# Editing a minibinder against an FHA domain-containing protein

The target was an FHA domain-containing protein.

Target sequence: MDAYRDEAALLIAQTGPLNGQQWAIKATVVLGREETCDIVIQDRQVSRHHAQLAVTPNGIYLEDLGSKNGTHRNGQPIQDKVLLQDGDVIQIALAQKFVFLSSDATLPLSAGMSHVIGQPAPATNSSQPDSSPVASAIHATSRRLRLEKRSHRVWVGIPQDGPPNLSVTEIELLPPLSISQYLLLELLYDNAGEVVSREAMVTKIWGQEQSYEISEQALDALVRRLRERLAGLDPHFDYIKTVRGHGLRLENPLVKAN

Starting minibinder: SAYELKMEFSKKLKAAKKQGGSKREAYRLENQQDNKFEEALEEVMEKLARLLKIGPRDEAMFEEIELAIQDAFEDELEEILDKIWNQ

A model of the two together, with the target as the first chain:
Amino acid sequence: MDAYRDEAALLIAQTGPLNGQQWAIKATVVLGREETCDIVIQDRQVSRHHAQLAVTPNGIYLEDLGSKNGTHRNGQPIQDKVLLQDGDVIQIALAQKFVFLSSDATLPLSAGMSHVIGQPAPATNSSQPDSSPVASAIHATSRRLRLEKRSHRVWVGIPQDGPPNLSVTEIELLPPLSISQYLLLELLYDNAGEVVSREAMVTKIWGQEQSYEISEQALDALVRRLRERLAGLDPHFDYIKTVRGHGLRLENPLVKAN
Amino acid sequence: SAYELKMEFSKKLKAAKKQGGSKREAYRLENQQDNKFEEALEEVMEKLARLLKIGPRDEAMFEEIELAIQDAFEDELEEILDKIWNQ
């Protein structure tokens, strides 16, 4: 689905001299102290040409260029190039950290499997939810947003006009959410109707060990991307409400199947 | 010595370019030589500080001198890289 690929991967600076700055990674970039680098970190601990982000068909690789003080991913020093994963925390020497947020789309494998499905949950994957008492169970499982947690698949139920019996069409969110987007949505989903604090969200995505080091800008970028993904599929409903000063709340109302 | 490190860098850089190496390999060689010089310079500066009986008040000035020498060396390596790799 070429139309769904509208955002590049982001690198978002955490604390340090570049705190709060962001870069869309569309081509290979060099990070270093030298002013000719694509991302310049003005700190003596950083080598002139310290590390590189290489954009390849397989994704974005991080490579340390033989720096004096090293490059770390999620607290681990890297020796060879590594493929970055969504949500990774990159550290350049002791001077600068970044959060990496991958693009929404990596491969079009789902394109041949994309089809408009007017069914609640795919019957082949969800073997027995339809065996519940018909009226009560069907109505109770017809939420506007549904997560299939084992597969990390996301479905939106959109009321459709039709013959005298109104129907609900469930449409899968494709391509799949990034890992960080899914973890955020899952946390909000599991707490639907309740306010989830920023600290809880950061802990869910990056773990408690790093939660206080993650900038508000990184979380805000992630929330924005998740909202855009949901709005792209269901532009008429605002799932994620900001509760100023407290956090976020997911709204997930029932949708009548009939 | 600084001269020997610069000549070694030039030789390795020319060999890497002849073999079709990438610019990132050139940067790796540059960092390698910068790191070697920094280690050697640090040892020399420590020995000089002891010989001259440099106290805590003068340590900041000694560090500035060390950084200036390191910067000059690094600038020379960048110039060599430009001449060989970007030409």
């Amino acid at each position: 689905m070429d139309a769904y690929r509208d955002e590049a991967a982001l690198l978002i600076a955490q604390t340090g001299p570049l705190n709060g700055q962001q870069w869309a990674i569309k081509a290979t970039v060099v990070l270093g102290r030298e002013e000719t680098c694509d991302i310049v970190i003005q700190d003596r601990q950083v080598s002139r040409h310290h590390a590189q982000l290489a954009v390849t068909p397989n994704g974005i690789y991080l490579e340390d260029l033989g720096s004096k003080n090293g490059t770390h991913r999620n607290g681990q020093p890297i020796q060879d190039k590594v493929l970055l994963q969504d949500g990774d925390v990159i550290q350049i020497a002791l001077a600068q950290k970044f959060v990496f947020l991958s693009s929404d789309a990596t491969l079009p494998l789902s394109a041949g499997m994309s089809h408009v499905i007017g069914q609640p949950a795919p019957a082949t994957n969800s073997s027995q939810p339809d065996s519940s008492p018909v009226a009560s169970a069907i109505h109770a499982t017809s939420r506007r947003l549904r997560l299939e947690k084992r597969s990390h698949r996301v479905w939106v139920g959109i009321p459709q006009d039709g013959p005298p019996n109104l129907s609900v069409t469930e449409i899968e969110l494709l391509p799949p959410l990034s890992i960080s987007q899914y973890l955020l949505l899952e946390l909000l989903y599991d707490n639907a109707g309740e306010v989830v604090s920023r600290e809880a969200m950061v802990t869910k995505i990056w773990g408690q060990e790093q939660s206080y080091e993650i900038s508000e800008q990184a979380l805000d970028a992630l929330v924005r991307r998740l909202r855009e993904r949901l709005a792209g599929l269901d532009p008429h409903f605002d799932y994620i409400k900001t509760v100023r000063g407290h956090g976020l709340r997911l709204e997930n109302p029932l949708v009548k199947a009939n | 010595s600084a001269y020997e490190l610069k000549m070694e860098f030039s030789k390795k850089l020319k060999a890497a370019k002849k073999q079709g190496g990438s610019k990132r390999e050139a940067y790796r060689l540059e960092n390698q030589q910068d790191n070697k010089f920094e280690e050697a310079l640090e040892e020399v500066m420590e020995k000089l500080a002891r010989l001259l009986k440099i106290g805590p008040r003068d340590e900041a000035m000694f560090e500035e001198i060390e950084l200036a020498i390191q910067d000059a060396f690094e600038d020379e390596l960048e110039e060599i890289l430009d001449k060989i790799w970007n030409q």

All structures and binding outcomes were computed by a predictive model, and none was measured experimentally.

## 1. Tyr27Lys and Asp75Pro

The binder's Tyr27, in helix 2, lay against target Val30, His49 and Leu65, while its Asp75, in helix 3, formed a salt bridge with target Arg48. When both edits were introduced, predicted binding was greatly weakened. The model could not place this candidate reliably. A charge on a largely nonpolar patch or a proline within a helix could each have been responsible.

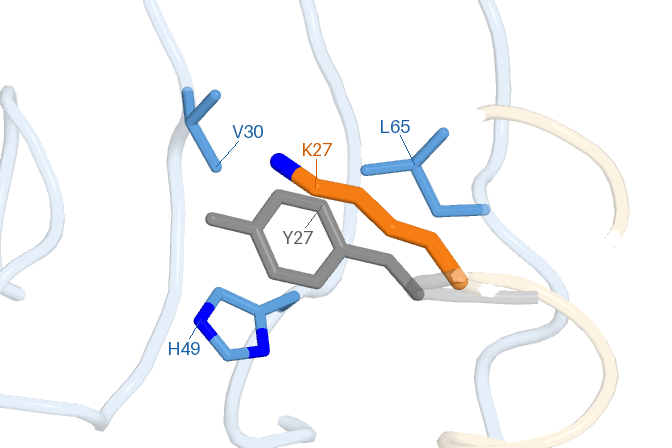
Tyr27Lys near target Val30, His49 and Leu65, with the old side chain gray, the new one orange and target residues blue. These views use one predicted model apiece and draw its polar contacts as dashes; a bond that most other predictions lack is treated as absent in the text.

## 2. Glu30Asp and Asn31Ala

In helix 2, Glu30 hydrogen-bonded to target His49, and Asn31 bonded to the backbone of target His49 and Leu65 while touching Gly66. These edits made little difference to predicted binding, and neither was kept. Ala31 retained only the Gly66 contact, but Asp30 still reached His49 and, with the binder's Asp34 and Glu78, paired with target Arg48. These gains may have offset the losses.

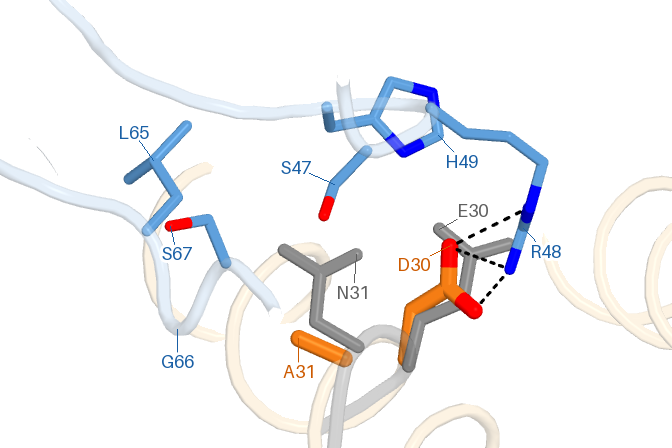
Asn31Ala and Glu30Asp near target Arg48, His49, Leu65 and Gly66.

## 3. Tyr27Ser

This edit alone replaced the ring covering target Val30, His49 and Leu65. Predicted binding fell sharply, and no dependable arrangement emerged. Serine keeps a hydroxyl but little bulk, suggesting that this patch needed a large side chain to cover it.

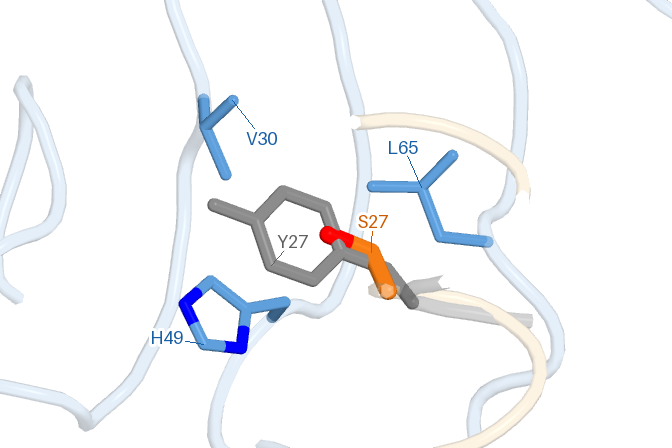
Tyr27Ser near target Val30, His49 and Leu65.

## 4. Tyr27Lys and Arg28Leu

Next to Tyr27 and its patch, the binder's Arg28 paired with target Glu63, bonded to the Asp64 backbone and touched Leu65. With both replaced, predicted binding was much weaker. The binder's position became uncertain, but losing the ring could have been enough, so leucine's effect remained unknown.

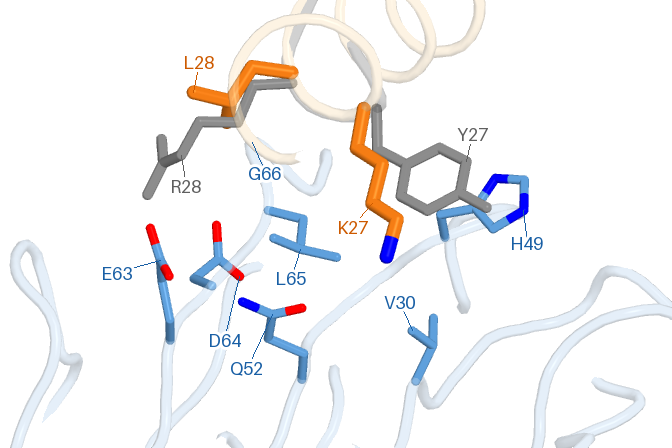
Arg28Leu and Tyr27Lys near target Val30, His49, Glu63 and Leu65.

## 5. Leu67Tyr

Leu67, in helix 3, only grazed target Arg44. Leu67Tyr made predicted binding stronger and was carried forward. Tyr67 rested against Arg44, plausibly because an aromatic face suits arginine's flat, charged end. Elsewhere, the binder's Glu42 gained a salt bridge to target Lys68, and its Glu74 and Glu78 made new contacts with Arg48.

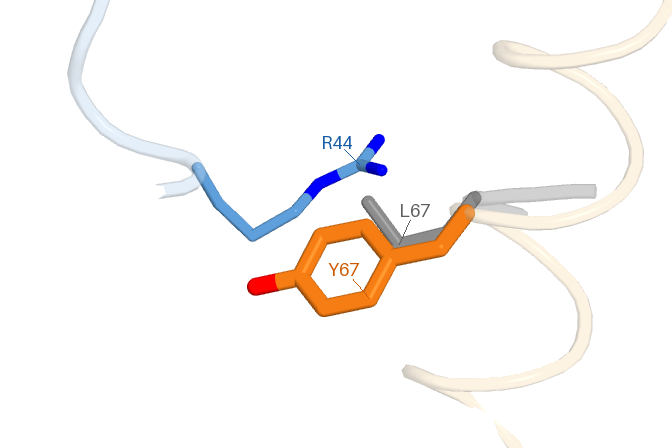
Leu67Tyr beside target Arg44.

## 6. Asn31Leu and Glu74Met

Asn31 bonded to the target backbone at His49 and Leu65, while Glu74, in helix 3, engaged target Arg33 and Arg48. Predicted binding dropped far below that of the best design so far, and the complex could not be modelled with confidence. Both edits put nonpolar groups at polar contacts, and their effects could not be separated.

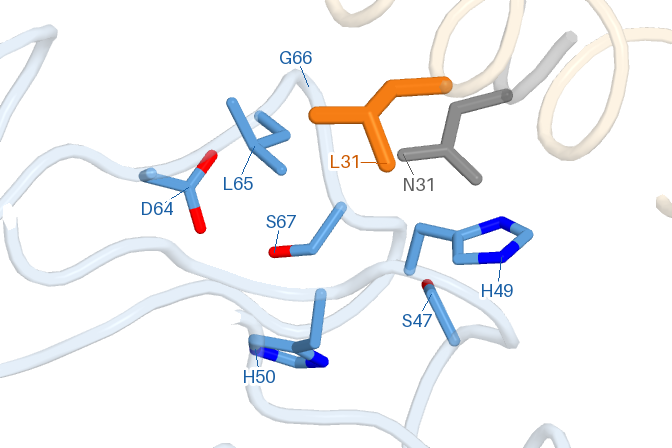
Asn31Leu, overlaid on the earlier design's pose, near target His49, Leu65 and Gly66.

## 7. Glu30Lys, Tyr67Asn, Gln70Glu and Asp75Asn

Glu30 now contacted target Arg48 and His49, Tyr67 lay against Arg44, Gln70 skimmed Arg33 and Arg44, and Asp75 skimmed Arg48. When these edits were introduced, predicted binding was severely weakened. Lys30 hardly reached Arg48, although Asn67 still touched Arg44, Glu70 paired with it and Asn75 hydrogen-bonded to Arg48. Adding positive charge near Arg48 and removing the ring were both plausible costs.

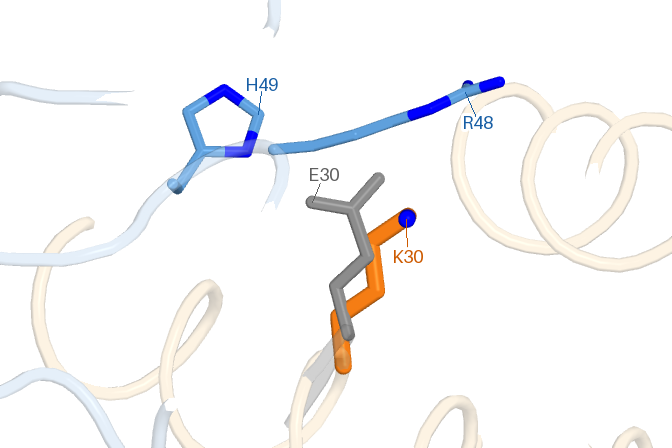
Glu30Lys near target Arg48 and His49.

## 8. Glu30Gln and Glu38Gln

In helix 2, Glu30 engaged target Arg48 and His49, and Glu38 formed a salt bridge with target Lys68. Replacing both acids with amides made predicted binding stronger, and both edits were retained. Gln30 only brushed His49, while Gln38 stayed against Lys68. The binder's Glu39 now paired with Lys68, and its Asp71 with Arg33 and Arg48, although some other contacts disappeared. Thinning a crowd of acids may have let the remainder pair more favorably.

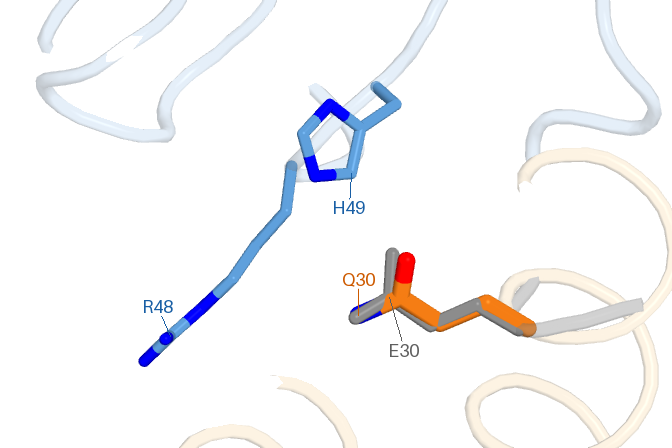
Glu30Gln near target Arg48 and His49.

## 9. Glu39Gly and Glu74Lys

Glu39 paired with target Lys68, and Glu74 with target Arg33 and Arg48. Predicted binding declined steeply, leaving no trustworthy pose. Lysine was probably repelled by the arginines, while glycine removed a salt bridge and may have loosened helix 2.

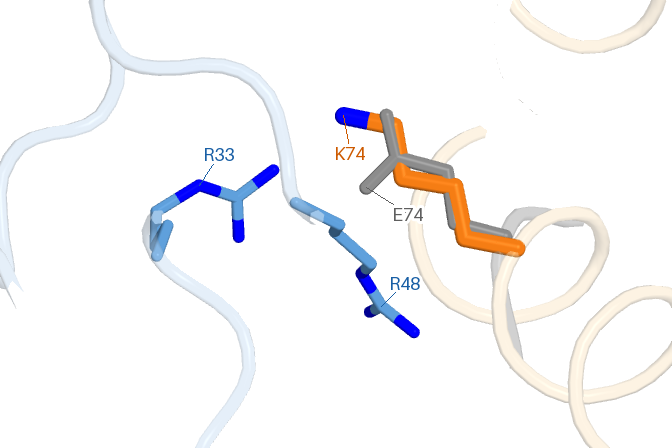
Glu74Lys near target Arg33 and Arg48.

## 10. Arg28Lys

Arg28 contacted target Glu63, Leu65 and the Asp64 backbone. When lysine was introduced, predicted binding was essentially unchanged, and the arginine stayed. Lys28 preserved the Glu63 salt bridge and the Leu65 contact, so the lost backbone bond appeared dispensable.

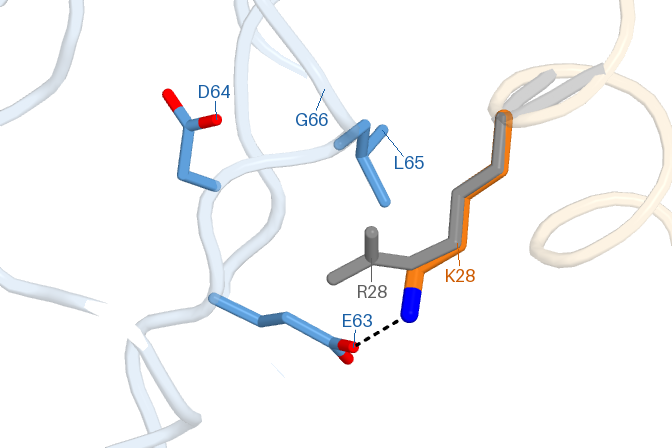
Arg28Lys near target Glu63, Asp64 and Leu65.

## 11. Arg24His, Tyr27Thr, Asn31Ser and Tyr67Gln

Arg24, in helix 2, met target Glu63 and Leu65. Tyr27 and Asn31 flanked target His49 and Leu65, and Tyr67 covered Arg44. These edits made predicted binding far weaker, with no reliable docking. Threonine at position 27 might have sufficed, as serine had, but no edit was isolated.

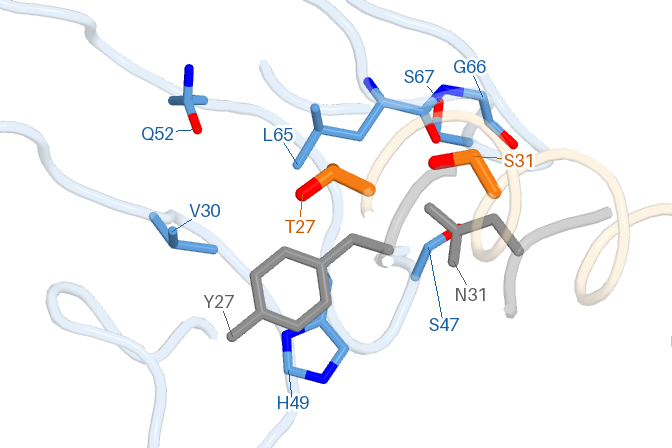
Asn31Ser and Tyr27Thr, overlaid on the earlier design's pose, near target Val30, His49 and Leu65.

## 12. Tyr27Phe, Glu39Arg, Glu74Leu and Glu78Phe

Tyr27 occupied its usual patch, Glu39 paired with target Lys68, Glu74 paired with Arg33 and Arg48, and Glu78, in helix 3, contacted target Glu34 and His49. Predicted binding went down heavily. Phe27 kept the tyrosine's contacts, but Leu74 touched Arg48 without any salt bridge, and Arg39 and Phe78 found no lasting partner. The lost acids therefore seemed likelier causes than the lost hydroxyl.

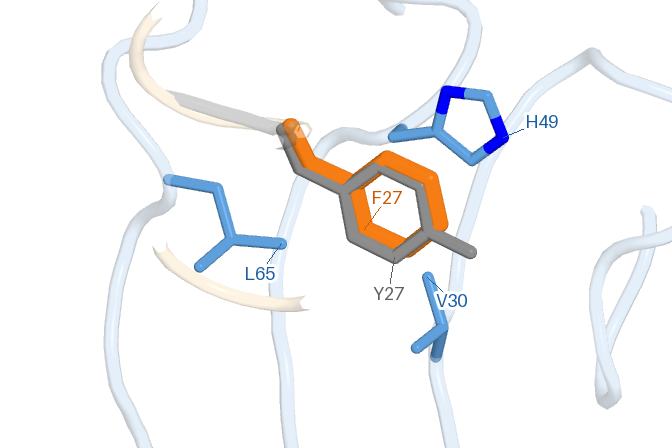
Tyr27Phe near target Val30, His49 and Leu65.

## 13. Tyr27Gly and Asn35Leu

Tyr27 covered target Val30, His49 and Leu65, while Asn35, further along helix 2, bonded to the backbone of target Gly66 and touched Lys68. With both edits, predicted binding was greatly weakened and the pose unresolved. Leucine cannot make that side-chain bond, but the missing ring probably masked any such cost.

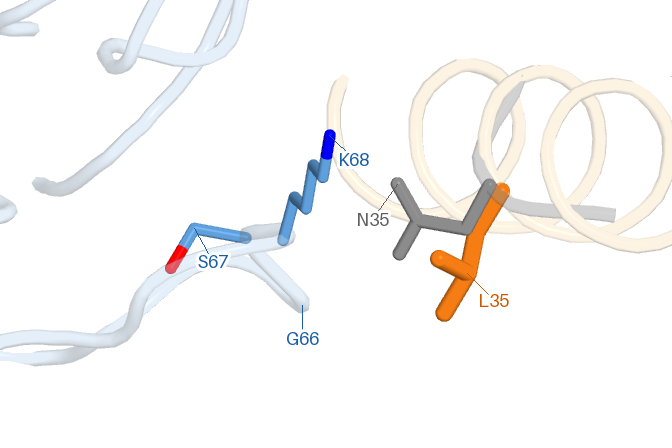
Asn35Leu near target Gly66, Ser67 and Lys68.

## 14. Asn31Arg, Asn35Tyr, Gln38Glu and Glu78Pro

The asparagines bonded to the target backbone at His49, Leu65 and Gly66. Gln38 touched target Lys68, and Glu78 met Glu34 and His49. The edits made predicted binding much weaker, and no convincing complex formed. Bulky residues may have crowded the target's loops, or proline may have distorted helix 3.

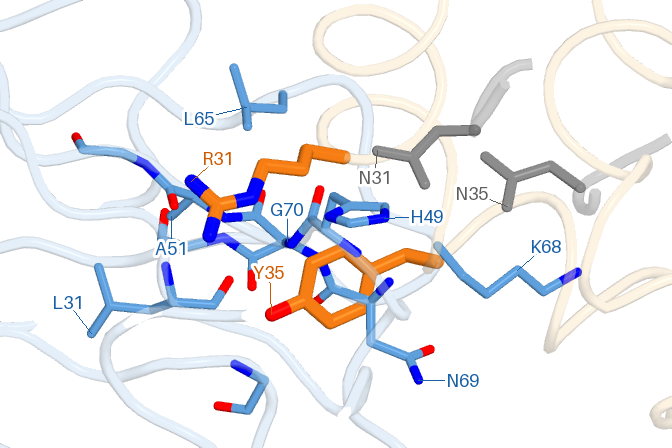
Asn31Arg and Asn35Tyr, overlaid on the earlier design's pose, near target His49, Leu65 and Lys68.

## 15. Asp71Asn and Glu78Asp

Asp71, in helix 3, formed salt bridges with target Arg33, Arg44 and Arg48, while Glu78 bonded to His49 beside the similarly charged target Glu34. Predicted binding fell substantially. Asn71 kept only a faint contact with Arg33. Asp78 remained near Glu34 and paired with Arg48, which the binder's Asp75 released. Neutralizing position 71 amid the arginines was the likelier cause, though it was not tested alone.

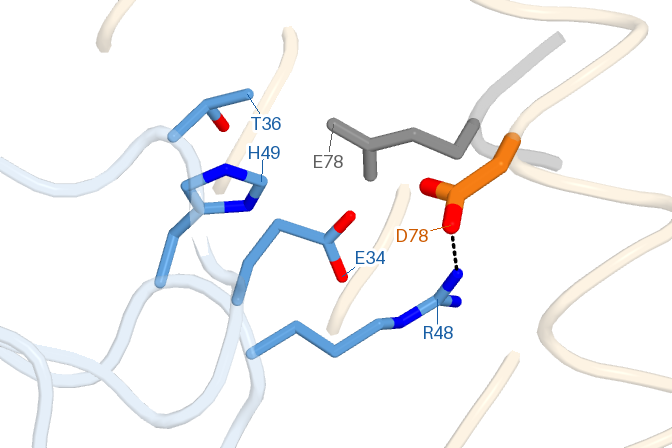
Glu78Asp near target Glu34, Arg48 and His49.

## 16. Arg24Ser, Arg28Lys, Glu39Asp and Arg57Glu

Arg24 and Arg28 both contacted target Glu63 and Leu65, Glu39 paired with Lys68, and Arg57, in helix 3, had no consistent target partner. When these edits were introduced, predicted binding improved, and all were kept. Ser24 only skirted target Gln52, Glu63 and Leu65, Lys28 and Asp39 preserved their salt bridges, and Glu57 still had no partner. These contacts did not explain the gain.

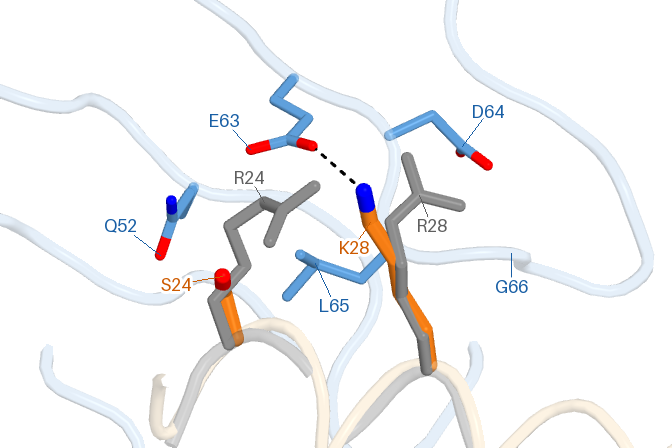
Arg28Lys and Arg24Ser near target Gln52, Glu63 and Leu65.

## What the predictions favored

The best design overall carried Arg24Ser, Arg28Lys, Glu30Gln, Glu38Gln, Glu39Asp, Arg57Glu and Leu67Tyr. Its interface was modelled confidently, and its predicted binding far exceeded that of the starting design.

Final sequence: SAYELKMEFSKKLKAAKKQGGSKSEAYKLQNQQDNKFQDALEEVMEKLARLLKIGPEDEAMFEEIEYAIQDAFEDELEEILDKIWNQ

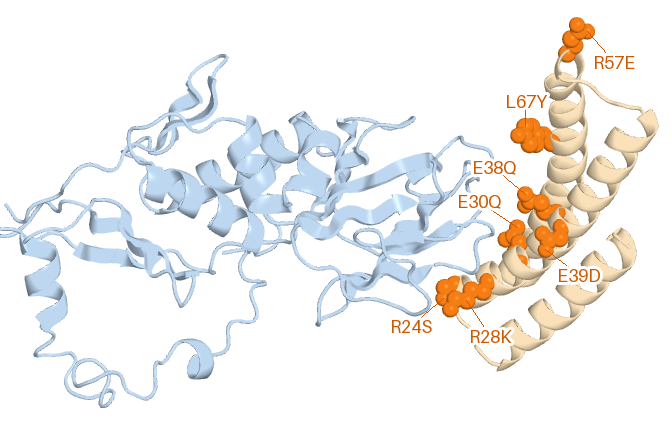
The final complex, with the target pale blue, the binder pale orange and side chains that differ from the start as orange spheres.

On helix 2, the predictions favored tyrosine at binder position 27, covering target Val30, His49 and Leu65, and accepted lysine or arginine at 28, opposite Glu63. Asn31 and Asn35 bonded to the target's loop backbone, although alanine at 31 was tolerated alongside Glu30Asp. Glutamines at 30 and 38 were favored as a pair, with an acid at 39 facing Lys68.

On helix 3, the predictions favored tyrosine at 67 against target Arg44, and acids at 71, 74 and 75 facing the cluster of Arg33, Arg44 and Arg48. The clearest change to avoid was stripping the ring from position 27. Evidence from combined edits also argued against removing the acids at 71 or 74, placing lysine near Arg48, enlarging positions 31 and 35, and putting proline in helix 3.